# Side-chain requirements of an antibody Fv directed at a YCII-related domain

The target is a YCII-related domain-containing protein from Bacteroidota, of which the sequence used here may represent one domain. Its site spans several β-strands, the adjoining loops and one side of a helix, and the binder is an antibody Fv. Nothing here has been assayed: the structures and all effects on binding are computed predictions.

Target sequence: MKRLKLIWDFHGPDAQKTAEHHEIHLKQFIEREKLPLNVTGAEQISDVHSTAFLVVYEDGMIAVRDALKPHRGEWYEG

Starting design: VH: EVQLVESGGGLVQPGGSLRLSCAASGYTFSYYAMNWVRQAPGKGLEWMGWIQAKPDRTIYADSVKGRFTFSLDTSKSTAYLQMNSLRAEDTAVYYCARLNYKENTFYWGQGTLVTVSS VL: DIQMTQSPSSLSASVGDRVTITCKASQNIIFDLAWYQQKPGKAPKALIYSADYLASGVPYRFSGSGSGTDFTLTISSLQPEDFATYYCQQSGGELWTFGQGTKVEIK

In silico complex, binder last:
């Protein structure tokens, strides 16, 4: 089954800190909703741009997207 | 509120040059890429590329590579589009556009018309 | 590059009609698609983002649907102010592209 990242973008000097805090909420959501994958991250793109992400299976993507309102999706290989 | 204002359009002869400006306000200019999009009269939208300051990166669409140059003046919150060796097919309304990352849609300026004609 | 193909190129419709416009991506773009409306002499205006979310201030007669490669914009009951050109835009790749546009004209 194909997997994809649901991604949030954060900008500004506090972007990485904000992304890390968001990842904590993503982990809590996985535990609360008992999602099948426990894959999250917070990645620094630049000094002023970071992302947080949650990985889902393709067939569960719409339900999680609607609950969490990620900014975009990308295919996940990992 | 994000606001983008293009200026510098006008009539120019083929082979000529023109520089467009995009004055931005309502956000921290250096944190976001600035895109350029053009639209020939009666035609669709054509993405031309983007420029950003952090990290310093510029991407050009193939149709404008080599003749057009993007630049930024972060102290003035202004992006520039330098157009050289202009041709009749470059006649278009030119927009600057900033990405709204929450929606992956653009905030648009109102555009500035460039007419390349003898 | 990801190519976006809109159908139809143009259509004629009457006030009150249901209008459907489609957009097909050359690659699976998940939900990374927006719809814009453009009136002559004006900048494009976002209608739909993330394939099916209504942008702020946009009337409920506009809706989007689809995911993957096939997407639809629907106007449930066409109004006089809806005669315009509509574009889809993908944000699934690094380089963004627009569909060719669909002109909606009065019948």
């Amino acid at each position: 089954m194909k997997r994809l990242k649901l991604i949030w973008d954060f900008h500004g000097p506090d972007a990485q800190k904000t992304a890390e805090h968001h990842e904590i909420h993503l982990k809590q959501f996985i535990e609360r909703e008992k999602l099948p994958l426990n894959v999250t991250g917070a990645e620094q793109i630049s000094d002023v741009h970071s992302t947080a992400f949650l990985v889902v299976y393709e067939d569960g993507m719409i339900a999680v997207r609607d609950a969490l309102k990620p900014h975009r999706g990308e295919w996940y290989e990992g | 509120e994000v606001q983008l204002v293009e200026s510098g359009g006008g009539l120019v002869q083929p082979g000529g040059s023109l520089r467009l400006s995009c004055a931005a306000s309502g956000y921290t200019f250096s944190y976001y890429a600035m895109n350029w999009v053009r639209q020939a009269p009666g035609k669709g939208l054509e993405w031309m590329g983007w420029i950003q300051a952090k990290p310093d990166r510029t991407i050009y669409a193939d149709s404008v590579k080599g003749r057009f140059t993007f630049s930024l003046d972060t102290s003035k919150s202004t992006a520039y589009l330098q157009m050289n060796s202009l041709r009749a097919e470059d006649t278009a309304v030119y927009y600057c556009a900033r990405l709204n990352y929450k929606e992956n849609t653009f905030y648009w300026g109102q555009g500035t018309l460039v007419t390349v004609s003898s | 590059d990801i190519q976006m193909t809109q159908s139809p190129s143009s259509l004629s419709a009457s006030v009150g009609d249901r209008v459907t416009i489609t957009c097909k991506a050359s690659q699976n773009i998940i939900f990374d698609l927006a719809w814009y409306q453009q009136k002559p002499g004006k900048a494009p205006k976002a209608l739909i983002y993330s394939a099916d979310y209504l942008a702020s201030g946009v009337p409920y007669r506009f809706s989007g649907s689809g995911s993957g490669t096939d997407f639809t914009l629907t106007i449930s009951s066409l109004q006089p102010e809806d005669f315009a050109t509509y574009y889809c835009q993908q944000s699934g790749g690094e380089l963004w592209t627009f569909g060719q546009g669909t002109k909606v004209e009065i019948k």

Numbering is sequential along each chain and follows no antibody scheme. Binder residues carry the prefix VH or VL, and unprefixed residues belong to the target. At the outset, VH lies mainly over His11, Val48 and their neighbours, while VL covers helical Met61 and Arg65 and the strand from Arg72 to Trp75. Each variant is compared with its parent, the best design up to that point.

## 1. VH Y32D

Aspartate replaces VH Tyr32, a CDR-H1 residue that rests against His11. The edit likely leaves complex formation about as favorable as before, and the parent stays. The shorter side chain only grazes His11, suggesting that the ring contributes little in this background.

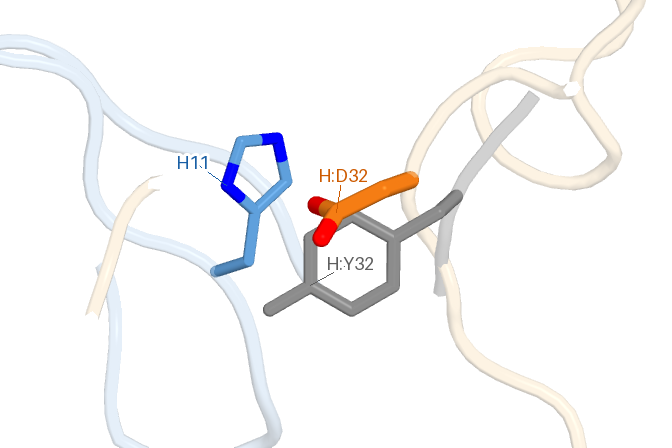
VH Y32D beside His11, with the old side chain in gray, the new one in orange and the target in blue. The close-ups each come from a single predicted structure, whose polar contacts are dashed; the discussion ignores those that don't recur across predictions.

## 2. VH E103K

This edit reverses the charge of VH Glu103, a CDR-H3 residue with no persistent target contact. The predicted outcome for engagement is an improvement, and the variant becomes the parent. Lysine makes no lasting contact either, so direct interactions do not explain the gain; longer-range electrostatics or loop conformation may contribute.

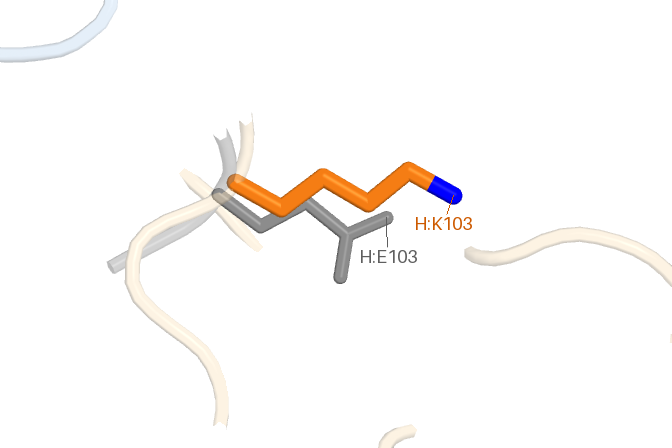
VH E103K, with no target residue near enough to draw.

## 3. VH Y32D

VH Tyr32, still against His11, is changed to aspartate in the new parent. The computed verdict is an impaired binder, which is set aside. Aspartate again scarcely reaches His11, while VL Asp32 gains packing against Gly73 and VL Tyr53 loses Lys69. The cost of removing this ring apparently depends on the surrounding sequence.

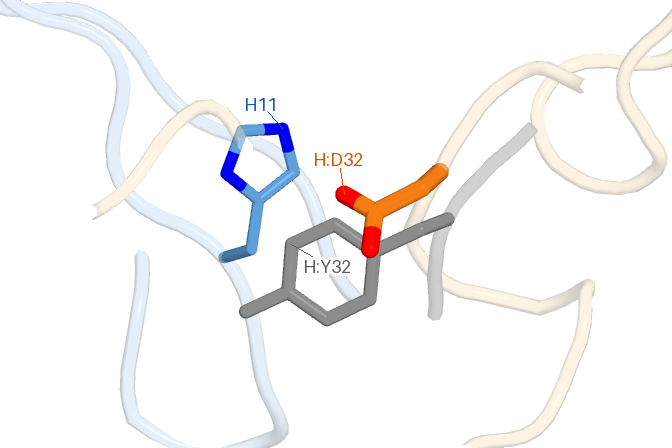
VH Y32D beside target His11.

## 4. VL D32Y

Tyrosine replaces VL Asp32 of CDR-L1, which lies against Arg72 and hydrogen-bonds to the Gly73 backbone. The substitution is predicted to reduce affinity greatly and is discarded. The variant cannot be placed reliably on the target. A bulky ring plausibly does not fit where the binder approaches the strand so closely.

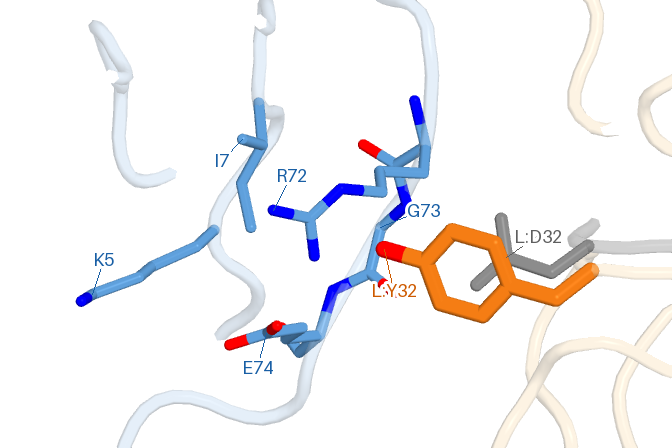
VL D32Y overlaid on the parent's pose, with target Lys5, Ile7, Arg72, Gly73 and Glu74.

## 5. VL F31Q

VL Phe31, also in CDR-L1, sits between helix and strands against Leu6, Met61, Arg65, Arg72 and Gly73. When glutamine takes its place, contact with the target is expected to weaken sharply, so the parent stands. No dependable binding geometry emerges. A flexible polar amide probably cannot replace a flat hydrocarbon ring among leucine, methionine and the aliphatic stems of arginines.

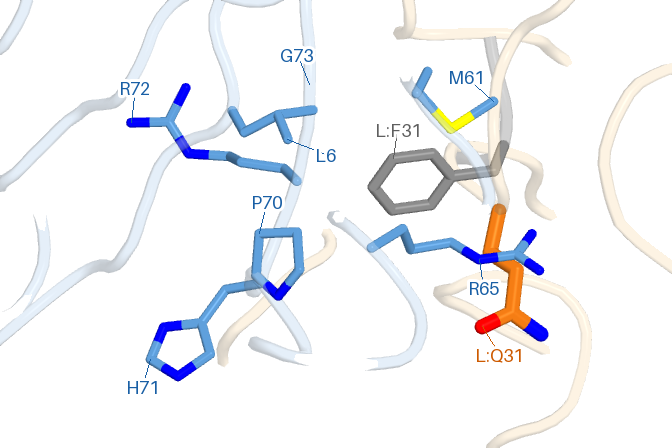
VL F31Q among target residues including Leu6, Met61, Arg65 and Arg72.

## 6. VL D32N

VL Asp32, which touches Arg72 and bonds to the Gly73 backbone, becomes asparagine. The edit likely favors complex formation and is carried forward. Asparagine retains the hydrogen bond, though not the packing against Arg72. A neutral amide of nearly the same size may cost less to desolvate than a carboxylate, and it can donate hydrogen bonds as well as accept them.

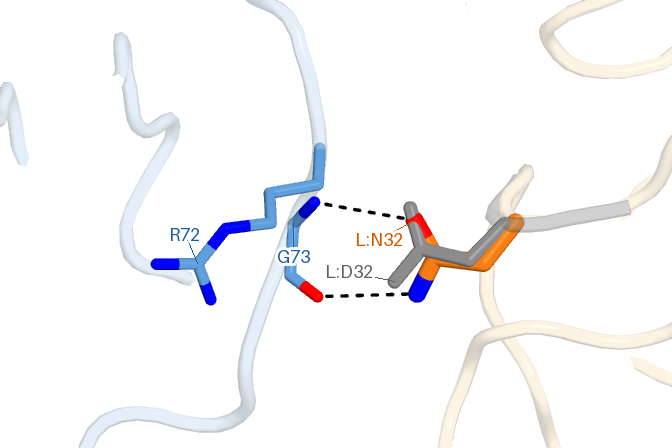
VL D32N with target Arg72 and Gly73.

## 7. VH K54F/K102H/N104D with VL F31S

These edits replace VH Lys54, which touches Val48; VH Lys102, which lies against His71; VH Asn104, which bonds to the His71 backbone; and VL Phe31, beside Met61. The predicted outcome for engagement is a large loss, and none is kept. The complex is too uncertain for contacts to be assigned. Given variant 5, losing the VL Phe31 ring could suffice, although the VH edits are not tested separately.

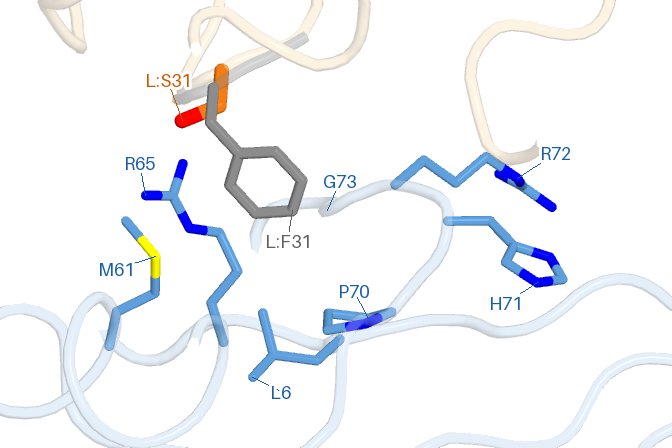
VL F31S overlaid on the parent's pose, near target Leu6, Met61, Arg65 and Arg72.

## 8. VH P55G with VL F31H/D52P/Y53F

In the parent, VH Pro55 touches Ser46 and VL Phe31 sits between helix and strands. In CDR-L2, VL Asp52 forms a salt bridge with Arg65, while VL Tyr53 hydrogen-bonds to Arg65 and Asp66 and leans on Lys69. With all of them replaced, the computed verdict is a severely impaired binder, and the parent remains. No trustworthy pose results, perhaps because the edits make the buried ring polar while removing the carboxylate and hydroxyl that hold the helix.

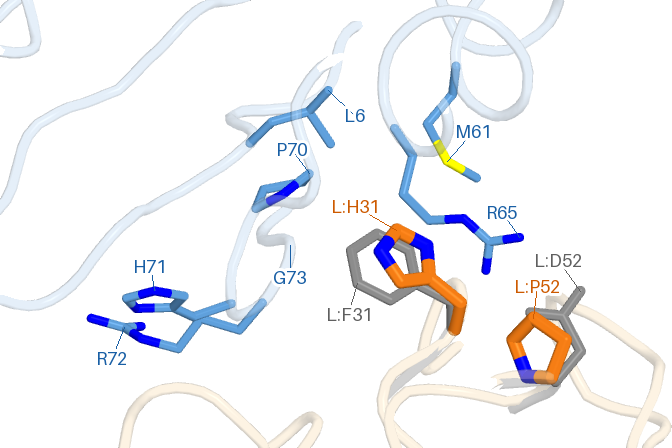
VL F31H/D52P overlaid on the parent's pose, near target Leu6, Met61, Arg65 and Arg72.

## 9. VH K54R/N104Q

VH Lys54 of CDR-H2, against Val48, becomes arginine, and VH Asn104 of CDR-H3, bonded to the His71 backbone, becomes glutamine. The pair is predicted to enhance affinity, and both edits enter the parent. Arginine keeps Val48 and adds a salt bridge to Asp47, while glutamine exchanges the backbone bond for packing against Arg72. The greater reach of the guanidinium group is a plausible explanation, but neither edit can be credited alone.

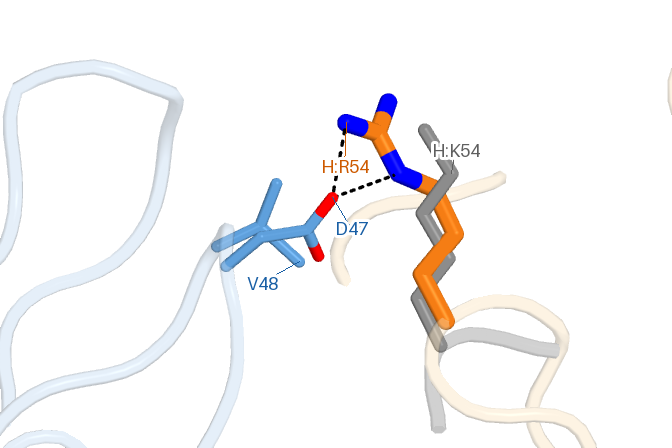
VH K54R with target Asp47 and Val48.

## 10. VH Y31D with VL Y53R

VH Tyr31 covers Gly12, Pro13 and Val48, and VL Tyr53 engages Arg65, Asp66 and Lys69. When they become aspartate and arginine, respectively, modelled binding should persist roughly unchanged, and the parent is retained. Aspartate keeps only Val48 and arginine only Lys69. The thinner contacts do not explain the even result; the tyrosines may be dispensable, or the edits may offset each other.

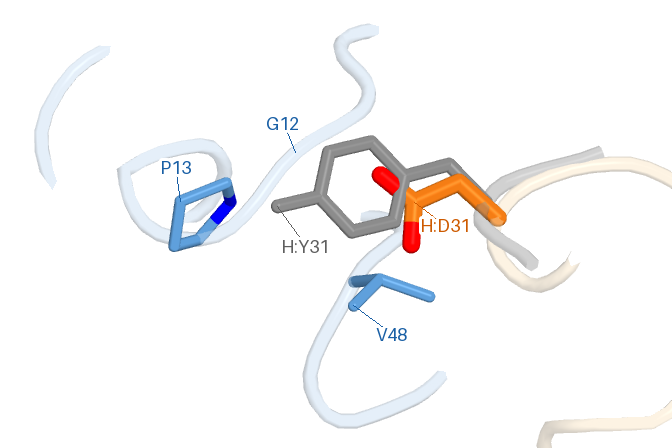
VH Y31D with target Gly12, Pro13 and Val48.

## 11. VH K102L with VL S50D

Leucine replaces VH Lys102, against His71, and aspartate replaces VL Ser50, whose backbone hydrogen-bonds to Arg65. Together they likely disfavor complex formation strongly, and they are dropped. Both contacts survive, while VH Gln104 gains His71 and VL Tyr53 loses Lys69. Such small shifts hardly account for the loss. Removing a positive charge and placing a carboxylate near the backbone of Pro70 and His71 may be electrostatically costly.

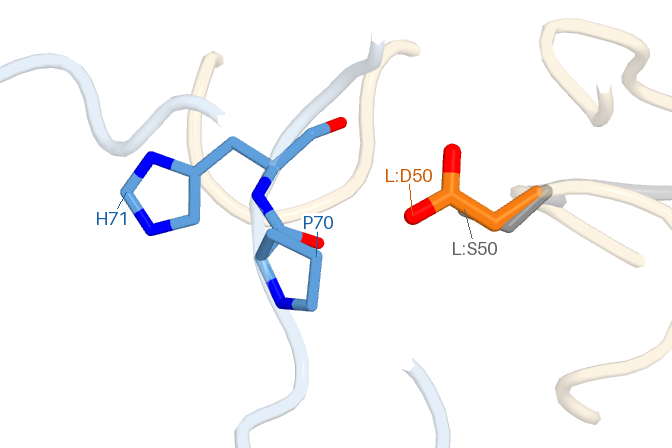
VL S50D with target Pro70 and His71.

## 12. VH Q104A with VL N28L/F31Y/Y53E

The replaced residues are VH Gln104 against Arg72, VL Asn28 against Trp75, VL Phe31 beside Leu6 and Met61, and VL Tyr53 along Arg65, Asp66 and Lys69. The expected outcome for engagement is a heavy loss, leaving the parent in place. The Fv finds no well-defined orientation. The site around VL Phe31 may not accommodate even an added hydroxyl, and glutamate could repel Asp66, but these causes cannot be separated.

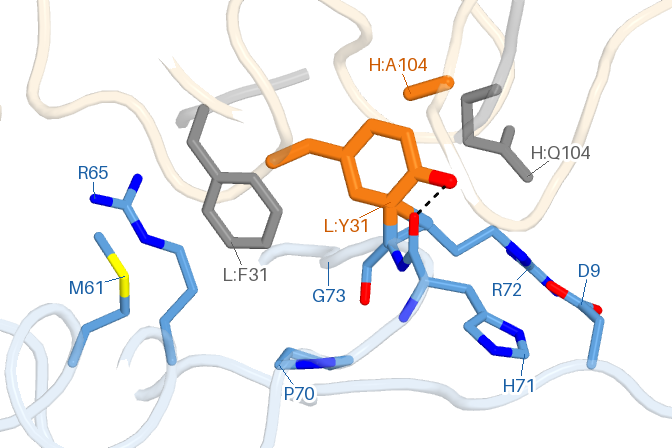
VL F31Y and VH Q104A near target Asp9, Met61, Arg65, His71 and Arg72.

## 13. VH Y31N/Y32P/R54I/Y101D

These edits span the VH loops, where VH Tyr31 covers Gly12, Pro13 and Val48, VH Tyr32 meets His11, VH Arg54 engages Asp47 and Val48, and VH Tyr101 rests on Asp9 and His11. The computed verdict is a greatly impaired binder, which is not kept.

VH Asn31 and VH Pro32 make no sustained contact, and isoleucine retains Val48 without the salt bridge. VH Asp101 touches and hydrogen-bonds to His11 but brings its negative charge close to Asp9. Elsewhere, VH Pro55 leaves Ser46, VL Asn28 bonds to Glu58, and VL Asp52 approaches the similarly charged Asp66. Lost packing and charge repulsion probably act together.

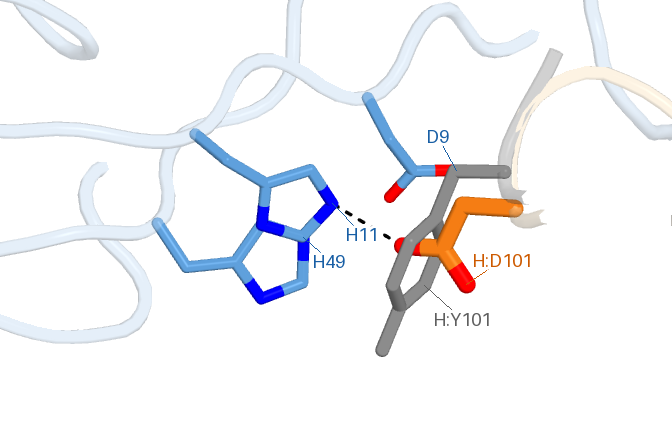
VH Y101D with target Asp9, His11 and His49.

## 14. VH Y101F with VL N32Q

VH Tyr101, against Asp9 and His11, loses its hydroxyl, and VL Asn32, bonded to the Gly73 backbone, gains a methylene. The substitutions are predicted to reduce affinity and are not adopted. Phenylalanine keeps the old contacts and adds His49; glutamine keeps the hydrogen bond and presses against Arg72 and Gly73. However, VL Phe31 loses Gly73 and VH Pro55 loses Ser46. The longer amide may displace its aromatic neighbour, although the missing hydroxyl could also matter.

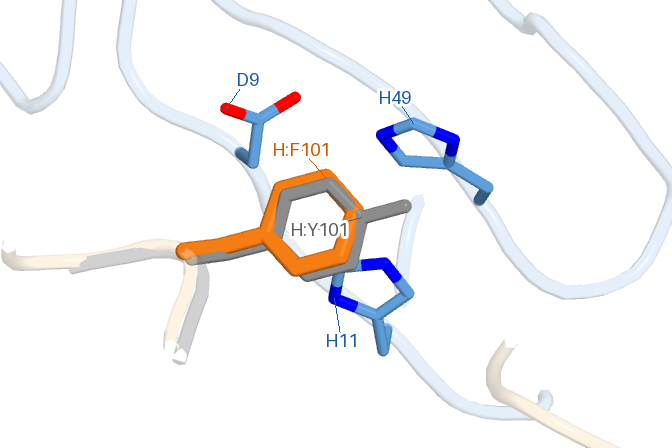
VH Y101F with target Asp9, His11 and His49.

## 15. VH Y101W with VL F31V

Tryptophan replaces VH Tyr101 over Asp9 and His11, and valine replaces VL Phe31 between helix and strands. With both edits applied, contact with the target is expected to weaken greatly, and the parent stays. Tryptophan extends its contacts to His49 and Arg72, whereas valine reaches only Met61. Valine is probably too small for this site despite being hydrophobic, and any benefit from tryptophan fails to compensate.

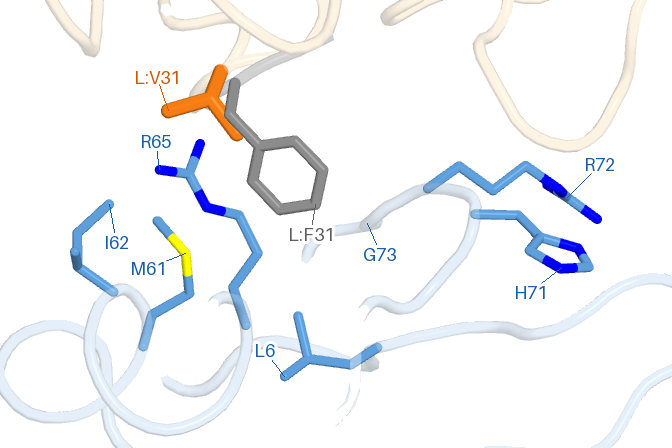
VL F31V near target Leu6, Met61, Ile62, Arg65 and Arg72.

## 16. VH T58S with VL A55E/L95R/W96Y

These edits alter VH Thr58 in CDR-H2, VL Ala55 in CDR-L2, and VL Leu95 and VL Trp96 in CDR-L3, none of which consistently touches the target. The combination likely favors complex formation and becomes the parent. The new residues also lack steady contacts, leaving the gain unexplained at the interface. Changes in loop support or VH–VL pairing are possible, with no single edit identifiable as the cause.

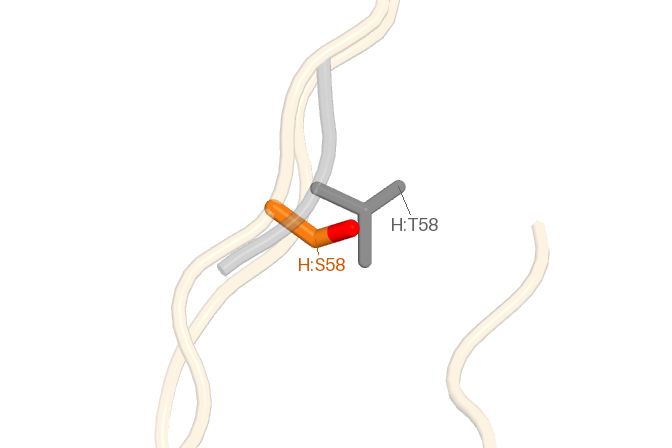
VH T58S, with no target residue near enough to draw.

## 17. VH S30G

Glycine replaces VH Ser30, a CDR-H1 residue that just brushes Val48. The predicted outcome for engagement is essentially no change, so the parent is retained. That marginal contact disappears, and VL Ile30 loses Met61. The serine appears to contribute little from the rim of the site.

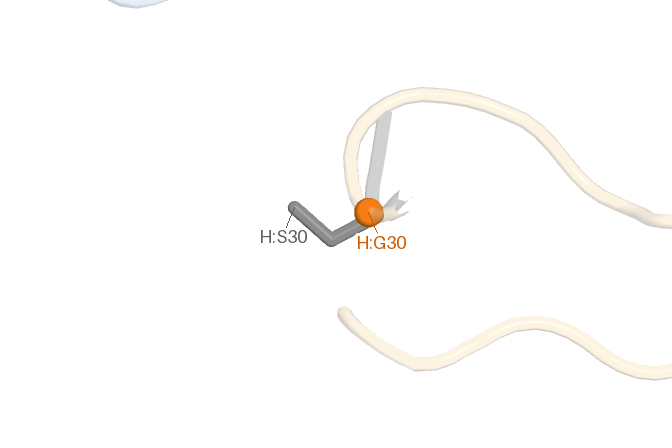
VH S30G, with no target residue near enough to draw.

## The resulting design

The best design overall is variant 16, which is predicted to be a far better binder than the starting Fv. It carries VH K54R/T58S/E103K/N104Q and VL D32N/A55E/L95R/W96Y.

Final design: VH: EVQLVESGGGLVQPGGSLRLSCAASGYTFSYYAMNWVRQAPGKGLEWMGWIQARPDRSIYADSVKGRFTFSLDTSKSTAYLQMNSLRAEDTAVYYCARLNYKKQTFYWGQGTLVTVSS VL: DIQMTQSPSSLSASVGDRVTITCKASQNIIFNLAWYQQKPGKAPKALIYSADYLESGVPYRFSGSGSGTDFTLTISSLQPEDFATYYCQQSGGERYTFGQGTKVEIK

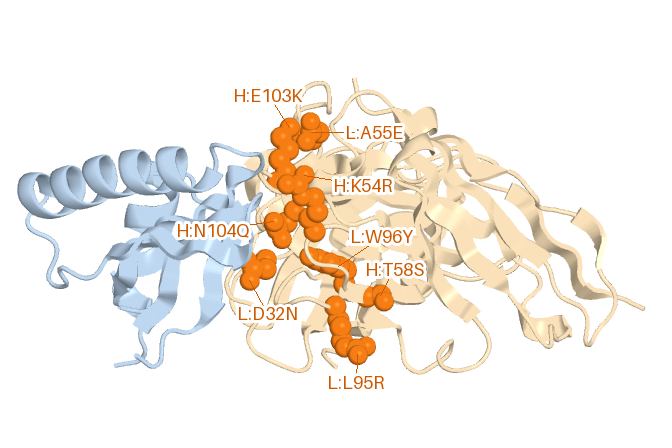
The whole final complex, with the target in pale blue, the binder in pale orange and side chains that differ from the start as orange spheres.

## What the target asks of a binder

The predictions favor a closely fitted CDR-L1. Phenylalanine suits VL position 31, against Leu6, Met61 and Arg65: every variant replacing it fares far worse, although only glutamine is tested alone. VL position 32 is best served by a short neutral amide that bonds to the Gly73 backbone. Alongside them, VL Ile30, never edited, spreads from Leu4 and Met61 to Trp75, and in CDR-L2 the VL Ser50 backbone and VL Asp52 carboxylate hold Arg65.

On the VH side, the favored design places VH Tyr32 and VH Tyr101 against His11, VH Arg54 at Asp47, VH Lys102 at His71 and VH Gln104 at Arg72. Positions without direct contacts also count, with lysine preferred to glutamate at VH position 103. Conversely, VH Tyr31 and VL Tyr53 can be replaced together at little predicted cost despite their broad contacts.

The predictions argue against smaller or more polar residues at VL position 31 and against bulk at VL position 32. More tentatively, because the evidence comes from combined edits, they disfavor new carboxylates at VH position 101, beside Asp9, and at VL position 50, beside Pro70 and His71.